Mutating a nanobody against the cytochrome biogenesis protein CcmI

The starting design was a 126-residue nanobody (VHH) set against a largely helical surface of C-type cytochrome biogenesis protein CcmI from Acidobacteriota. The target sequence may represent just one domain. All structures and binding effects here came from computation rather than measurement.

Target: MIAGLILAIAAFVYTFWPENSFASQRQKTRLDYLLERKEQLYENLRDLNFEYRAGKYPEEDYAAQRAVLESEAAQLLSEIDYLQQA

Starting nanobody: EVQLVESGGGLVQPGGSLRLSCAASGRTSSIEVMAWFRQAPGQEREFVAGIRLSDGSTLYADSVRGRFTNSRDNSKNTLYLQMNSLRAEDTAVYYCAADPKYLLGDVYDPELYVYWGQGTLVTVSS

Predicted complex (target, then binder):
Amino acid sequence: MIAGLILAIAAFVYTFWPENSFASQRQKTRLDYLLERKEQLYENLRDLNFEYRAGKYPEEDYAAQRAVLESEAAQLLSEIDYLQQA
Amino acid sequence: EVQLVESGGGLVQPGGSLRLSCAASGRTSSIEVMAWFRQAPGQEREFVAGIRLSDGSTLYADSVRGRFTNSRDNSKNTLYLQMNSLRAEDTAVYYCAADPKYLLGDVYDPELYVYWGQGTLVTVSS
């Protein structure tokens, strides 16, 4: 009973464990995630500016929120550049 | 690959009204904001009004707030600018512009906008 379960688990892992493509697929998935996140950050920055011009934020609040998003974008773009050099 | 075509410009007396139209065609799903700019002779292009396509929110420059109304025909890719209580200082070439989703900047800055129409002349004179 226990031996049969161990063999079934091993066969499942062997069947669904793509050894040679795992690192490459993980990097492509990470890069795709970062590119999607970049698109979301850009949308947030555009919306923040639009709403600032619509009078929804005092200048100090707008500047603070923009600085946070721009810092996140800079870190994100740096990692994207690193992954695209690989 | 987005084309913008303005119409509706003309000569009008002070206090009068005009309605400008901007027809957009092509890959309009790539656009975030459509806006009107104007340029008087010897001046830089000035933001007039804008509309965010995702939710229809509108913006106006202080010089036109309360006199101009930006609206959109949901069944057509057409932006309208209703201009009321026109003044001599409103005389300019009016441009329709659209920003792409991939650029960052200030919505008031003409450099944010990649797509431009050819312009339509509005003259406010006695």
């Amino acid at each position: 009973m226990i031996a049969g379960l161990i063999l079934a688990i091993a066969a499942f892992v062997y069947t669904f464990w793509p050894e040679n493509s795992f690192a490459s697929q993980r990097q492509k998935t990470r890069l795709d995630y970062l590119l999607e996140r970049k698109e979301q950050l850009y949308e947030n920055l555009r919306d923040l500016n639009f709403e600032y011009r619509a009078g929804k934020y005092p200048e100090e609040d707008y500047a603070a929120q923009r600085a946070v998003l721009e810092s996140e974008a800079a870190q994100l773009l740096s990692e994207i550049d690193y992954l695209q050099q690989a | 690959e987005v084309q913008l075509v303005e119409s509706g410009g003309g000569l009008v007396q002070p206090g009068g009204s005009l309605r400008l139209s901007c027809a957009a065609s092509g890959r309009t799903s790539s656009i975030e904001v459509m806006a009107w700019f104007r340029q008087a002779p010897g001046q830089e292009r000035e933001f007039v009004a804008g509309i965010r396509l995702s939710d229809g929110s509108t913006l106006y420059a202080d010089s036109v707030r309360g006199r101009f109304t930006n609206s959109r025909d949901n069944s057509k890719n057409t932006l309208y600018l209703q201009m009321n209580s026109l003044r001599a200082e409103d005389t300019a070439v009016y441009y329709c512009a659209a920003d792409p989703k991939y650029l960052l900047g200030d919505v008031y800055d003409p450099e944010l906008y990649v797509y431009w129409g050819q312009g339509t002349l509005v003259t406010v004179s006695s």

Residues were numbered sequentially along each chain, without an antibody scheme. In the binder's CDR1, Glu32 formed a salt bridge with target Arg46 but lay near the like-charged Asp47, and Val33 rested on target Phe50. In CDR2, Arg52 bridged to target Asp47 and Glu51 and joined Ser57 and Leu59 around Phe50, with Leu59 also reaching target Arg53 and Ala54.

In CDR3, Lys101 and Val107 made backbone hydrogen bonds to target Arg46 and Asn49, respectively, and Leu104 lay against target Tyr42 and Leu45. Binder Asp106 paired with target Arg53, which Val107 and Tyr108 also touched. Each round mutated the binder and was compared with the parent sequence, the best design up to that point.

Round 1. The mutations were Leu59 to Gln and Asp106 to Glu, and predicted binding worsened sharply. No reliable complex emerged. Gln put a polar amide where Leu had covered target Phe50, Arg53 and Ala54, while Glu lengthened the acid that had paired with Arg53. This round could not separate the two effects.

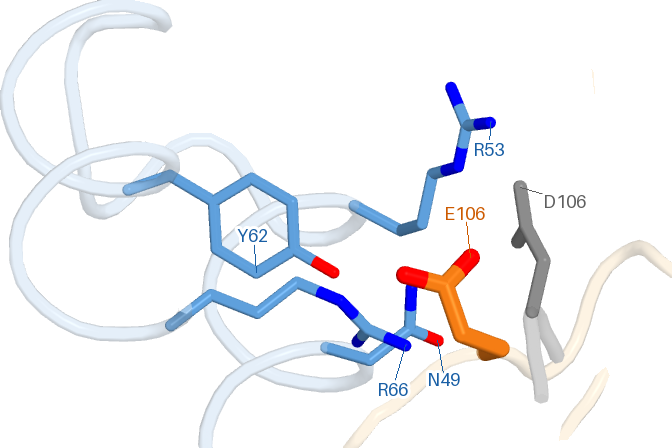
Asp106 to Glu, overlaid on the parent pose near target Asn49, Arg53, Tyr62 and Arg66, with the old side chain gray, the new one orange and target residues blue. Dashes in these pictures mark polar contacts in a single prediction; the text goes by what most predictions agree on, which may be fewer bonds.

Round 2. In silico, Glu32 to Asp raised affinity for the target. The shorter acid kept the packing and salt bridge with target Arg46, and in this model it stood clear of Asp47. Less repulsion was a possible explanation, though a tentative one, since Asp32 lay near Asp47 in later models. This variant became the parent sequence.

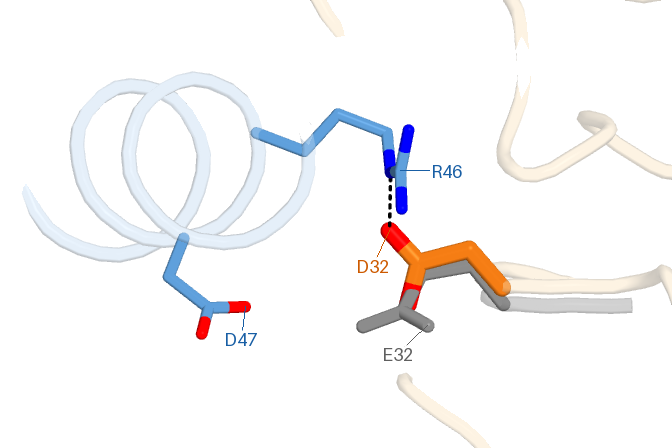
Glu32 to Asp, with target Arg46 and Asp47.

Round 3. After Val33 to Ile and Thr58 to Ile, predicted binding remained comparable. Ile33 rested on target Phe50 as Val had, and position 58 only grazed that ring before and after. Binder Lys101 lost the packing against target Arg46 that it had in the parent. The added hydrocarbon brought no evident benefit, and neither mutation was kept.

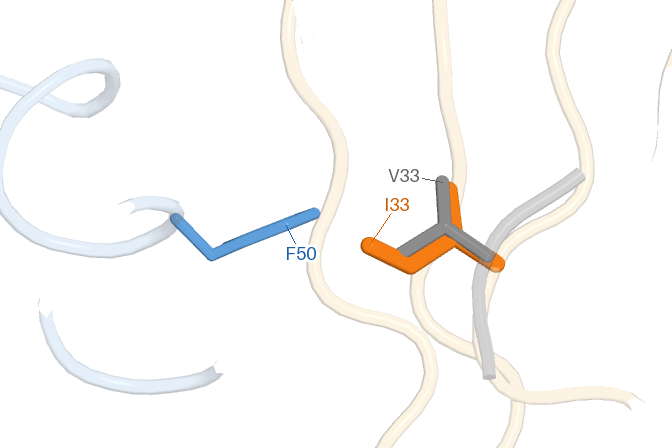
Val33 to Ile, with target Phe50.

Round 4. The mutation was Tyr108 to Glu, and computed binding fell steeply. The ring had lain against target Arg53, and with Glu the binder could not be placed reliably. An acid might have seemed a natural partner for arginine, but charge apparently could not replace the broad face of tyrosine.

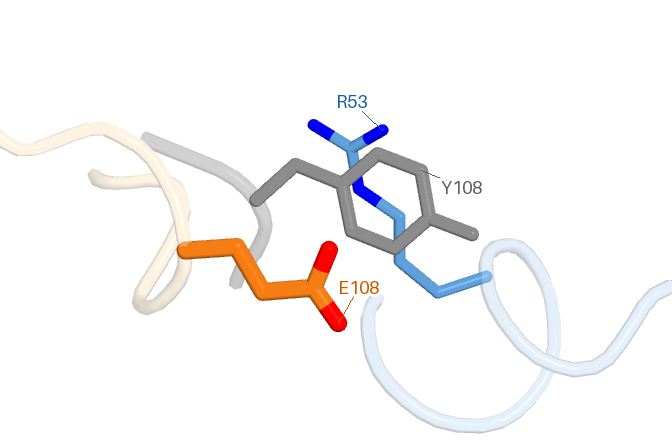
Tyr108 to Glu, with target Arg53.

Round 5. In silico, Arg52 to Glu greatly lowered affinity. Arg had bridged to target Asp47 and Glu51 while lying against Phe50, and the variant had no dependable pose. Reversing the charge presumably turned attraction to those acids into repulsion.

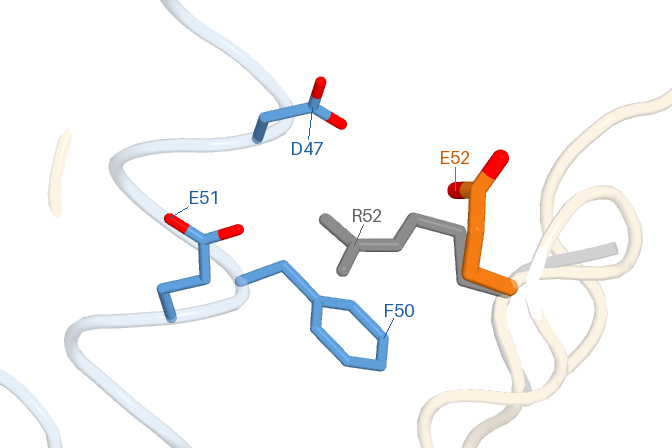
Arg52 to Glu, overlaid on the parent pose near target Asp47, Phe50 and Glu51.

Round 6. With Val33 to Ala and Tyr108 to Asn, predicted binding deteriorated badly. Both mutations shrank side chains that had touched the target, at Phe50 and Arg53 respectively, and no credible complex formed. Lost packing was a likely cause, but neither mutation was tried alone.

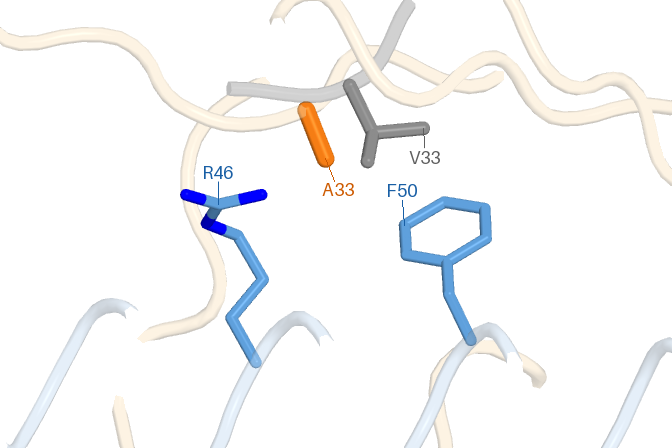
Val33 to Ala, with target Arg46 and Phe50.

Round 7. The mutation was Lys101 to Leu, and modelled binding became much worse. Lys had lain against target Arg46 and made a backbone hydrogen bond to it. Leu could in principle have kept that bond, yet the binding pose became uncertain, suggesting that the long, flexible, charged side chain mattered too.

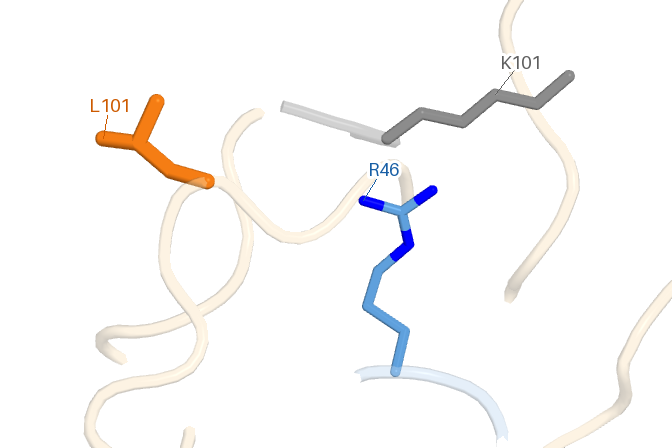
Lys101 to Leu, overlaid on the parent pose near target Arg46.

Round 8. Together, Lys101 to Gly and Leu103 to Ile were predicted to lower affinity greatly. Gly101 kept the backbone hydrogen bond to target Arg46 but lost the packing. Leu103 had only brushed Arg46, and Ile brushed both Arg46 and Tyr42. Similar packing had vanished harmlessly in round 3, so the contacts did not fully explain the drop.

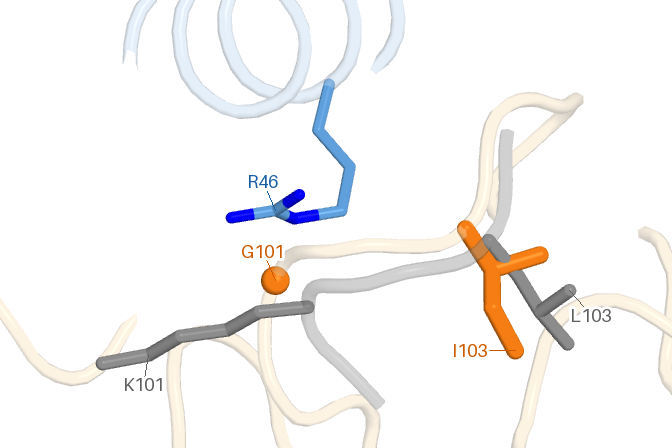
Lys101 to Gly and Leu103 to Ile, with target Arg46.

Round 9. Predicted binding after Arg52 to Val deteriorated severely, and no trustworthy pose was found. Val was too short and nonpolar to replace the salt bridges to target Asp47 and Glu51. Because it added no negative charge, the result suggested that losing Arg was damaging even without repulsion.

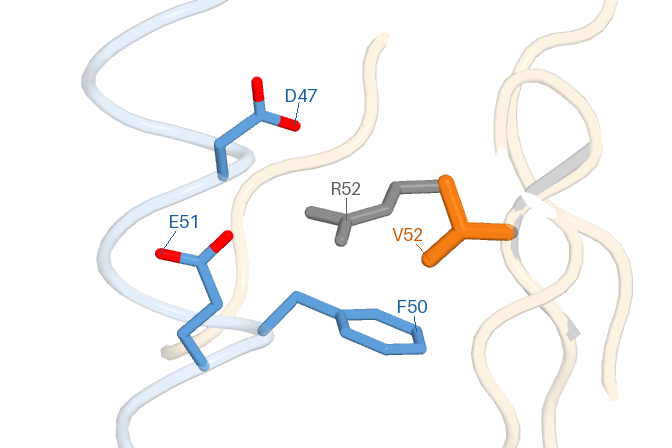
Arg52 to Val, overlaid on the parent pose near target Asp47, Phe50 and Glu51.

Round 10. The mutations were Ser57 to Glu and Leu104 to Tyr, and predicted binding improved. Glu57 stayed against target Phe50 and gained a salt bridge to Lys56 in a target loop, despite approaching the like-charged Glu51. The larger Tyr104 kept the contacts with target Tyr42 and Leu45 and extended to Glu70. Binder Leu103 also gained a backbone hydrogen bond to target Arg46. Either mutation could have driven the gain, and both joined Asp32 in the parent sequence.

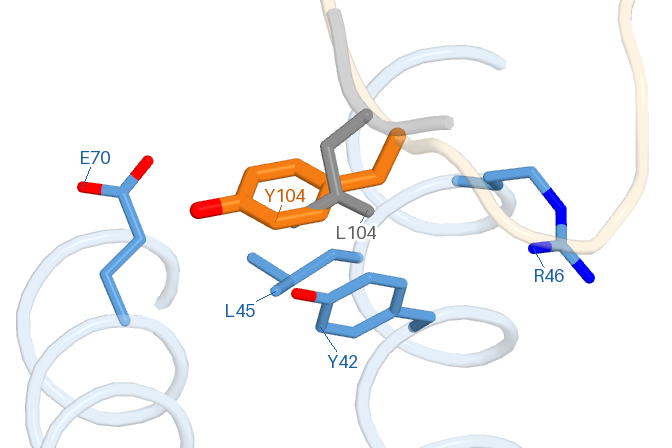
Leu104 to Tyr, with target Tyr42, Leu45, Arg46 and Glu70.

Round 11. In silico, Gly105 to Pro with Tyr108 to Trp reduced affinity drastically. Gly had just touched target Asn49, Tyr had lain on Arg53, and the variant had no reliable placement. Pro could have constrained the CDR3 backbone, or the larger Trp ring could have fitted poorly.

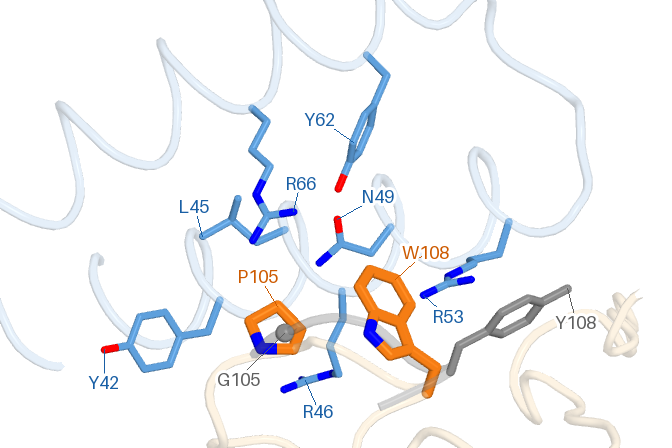
Gly105 to Pro and Tyr108 to Trp, with nearby target residues including Arg46, Asn49 and Arg53.

Round 12. Following Tyr104 to Met and Asp106 to Asn, computed binding was far weaker, with no convincing complex. Met removed the ring that had spanned target Tyr42, Leu45 and Glu70, and Asn removed the charge that had paired with Arg53. Their separate costs remained unknown.

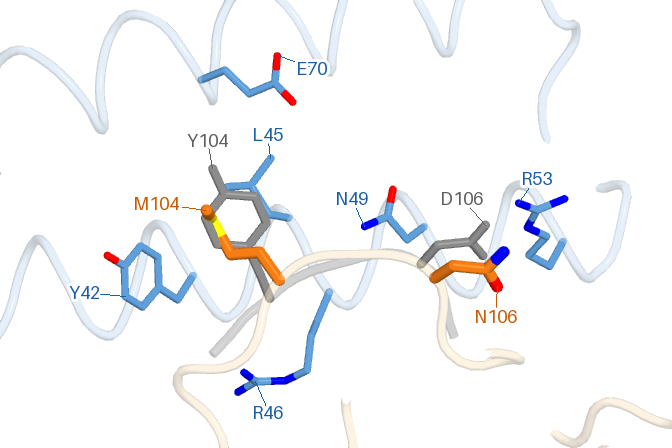
Tyr104 to Met and Asp106 to Asn, with target residues including Tyr42, Leu45, Arg53 and Glu70.

Round 13. The mutation was Gly105 to Asp, and predicted binding worsened greatly. The pose could no longer be established, although Gly had made only glancing contact with target Asn49. The loop may have needed a backbone shape, or a tight space, that suited only glycine.

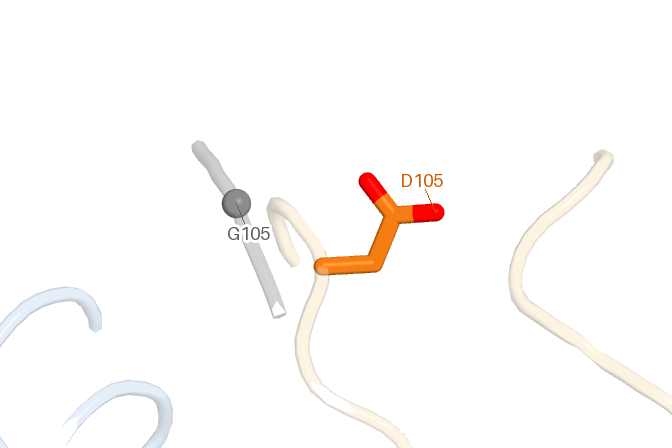
Gly105 to Asp, with no target residue near enough to be drawn.

Round 14. In silico, Leu103 to Met left affinity about the same. Both residues made the backbone hydrogen bond to target Arg46, which plausibly allowed one hydrophobic side chain to stand in for the other. The parent sequence kept Leu.

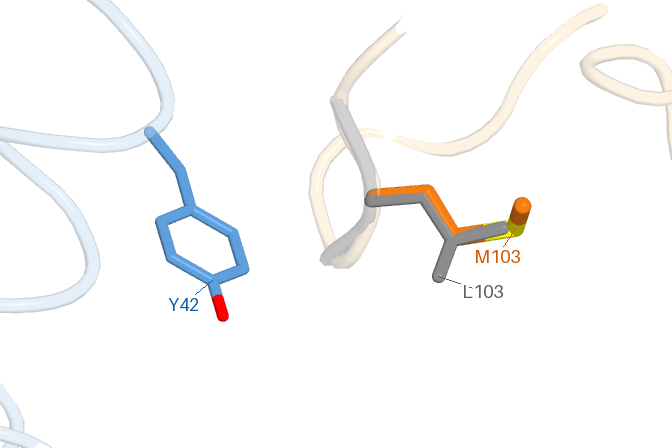
Leu103 to Met, with target Tyr42.

Round 15. After Leu59 to Gln alone, modelled binding deteriorated sharply and the pose was unreliable. Leu had covered target Phe50, Arg53 and Ala54, a surface probably better suited to hydrocarbon than to an amide. This mutation could have accounted for round 1 by itself, leaving the effect of Glu106 unresolved.

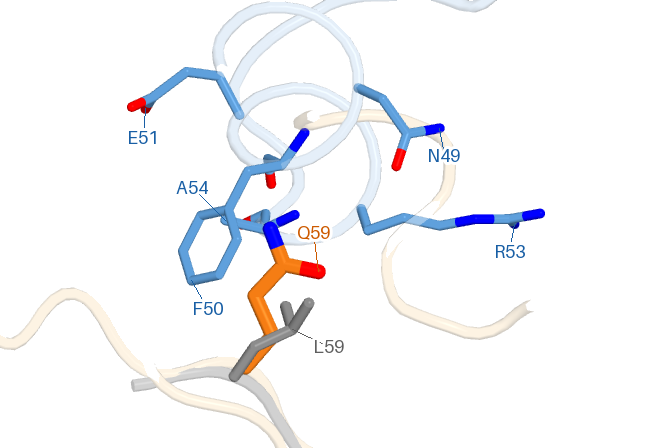
Leu59 to Gln, overlaid on the parent pose near target residues including Phe50, Arg53 and Ala54.

Round 16. The mutation was Gly105 to Phe, and predicted binding dropped heavily. No dependable complex replaced the one in which Gly skimmed target Asn49. An aromatic ring had fared as poorly as an acid, which pointed to limited room or backbone geometry more than to charge.

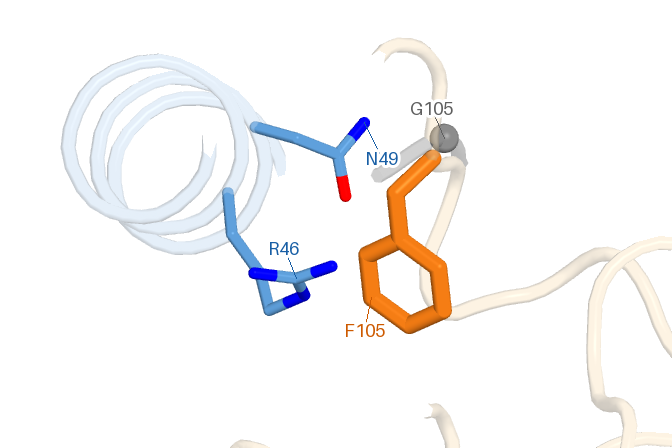
Gly105 to Phe, with target Arg46 and Asn49.

Round 17. In silico, Tyr108 to Pro lowered affinity substantially. Pro still touched target Arg53, but the neighbouring contacts shifted. Binder Val107 lost its backbone hydrogen bond to target Asn49 and its contact with Arg53, and met Phe50 instead, while binder Gly105 took up a backbone bond to Asn49. Tyr seemed to support the arrangement of CDR3 as well as cover Arg53.

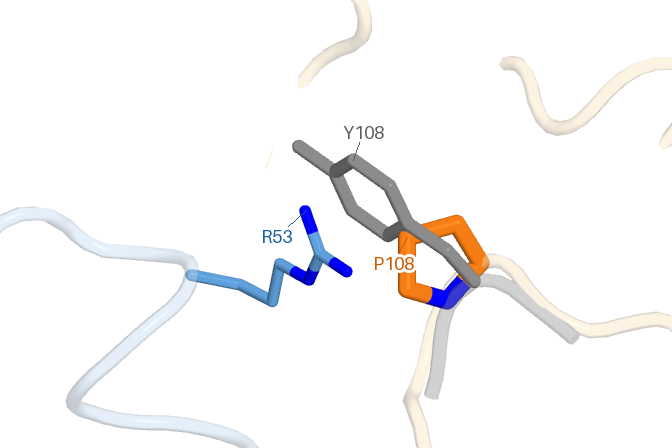
Tyr108 to Pro, with target Arg53.

Round 18. With Arg52 to Ala and Tyr108 to Phe, predicted binding deteriorated markedly, and no credible pose remained. Ala could not bridge to target Asp47 and Glu51, while Phe removed only the hydroxyl from the ring that had met Arg53. Given rounds 5 and 9, losing Arg52 was the likelier cause, though Phe108 was not tested alone.

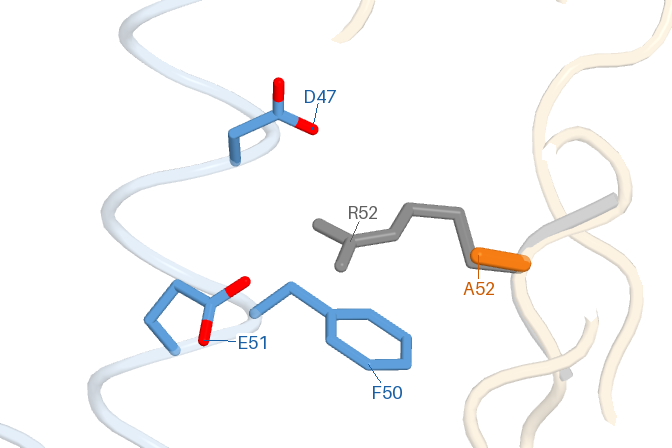
Arg52 to Ala, overlaid on the parent pose near target Asp47, Phe50 and Glu51.

Round 19. The mutations were Asp32 to Ser and Arg52 to Gln, and computed binding became far worse. Ser32 lost the salt bridge to target Arg46 and merely skimmed Glu43, Arg46 and Asp47. Gln52 lay against target Asp47 and Phe50 without Arg's salt bridges. Binder Val107 gained contact with Phe50, and Lys101 stopped packing against Arg46. Neutral contacts apparently could not replace the charge pairs, though the share of each mutation was unclear.

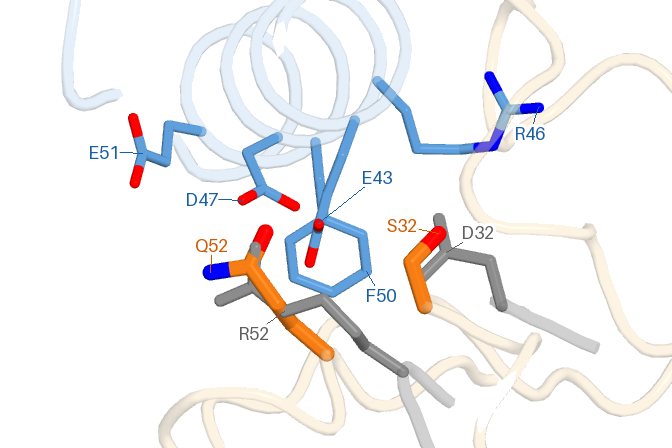
Arg52 to Gln and Asp32 to Ser, with target Glu43, Arg46, Asp47, Phe50 and Glu51.

The best design overall came from round 10 and carried Glu32 to Asp, Ser57 to Glu and Leu104 to Tyr. It was predicted to bind far better than the starting design, with moderate confidence in the modelled interface.

Final nanobody: EVQLVESGGGLVQPGGSLRLSCAASGRTSSIDVMAWFRQAPGQEREFVAGIRLSDGETLYADSVRGRFTNSRDNSKNTLYLQMNSLRAEDTAVYYCAADPKYLYGDVYDPELYVYWGQGTLVTVSS

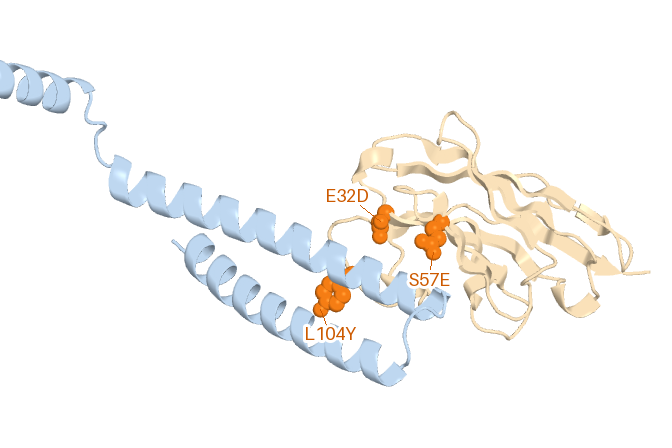
The whole final complex, with the target pale blue, the binder pale orange and side chains that differ from the start as orange spheres.

The predictions favored a binder that matched the target's charges while covering Phe50 and Arg53. That meant Arg at binder position 52 for target Asp47 and Glu51, and a short acid, Asp32, for target Arg46. Around Phe50 they favored nonpolar Leu59, with Val or Ile at 33. Target Arg53 was best served by the ring of Tyr108 alongside Val107 and Asp106, although Asp106 was never changed alone. Glu57 and Tyr104, favored as a pair, extended the interface to target Lys56 and Glu70 while keeping Tyr42 and Leu45 covered.

Within CDR3, the predictions favored retaining Lys101, Gly105 and the backbone hydrogen bonds to target Arg46 and Asn49, with either Leu or Met at 103. They argued against neutralizing or reversing the charge at 52, putting a polar amide at 59, replacing Tyr108 with an acid or proline, and adding a side chain at 105.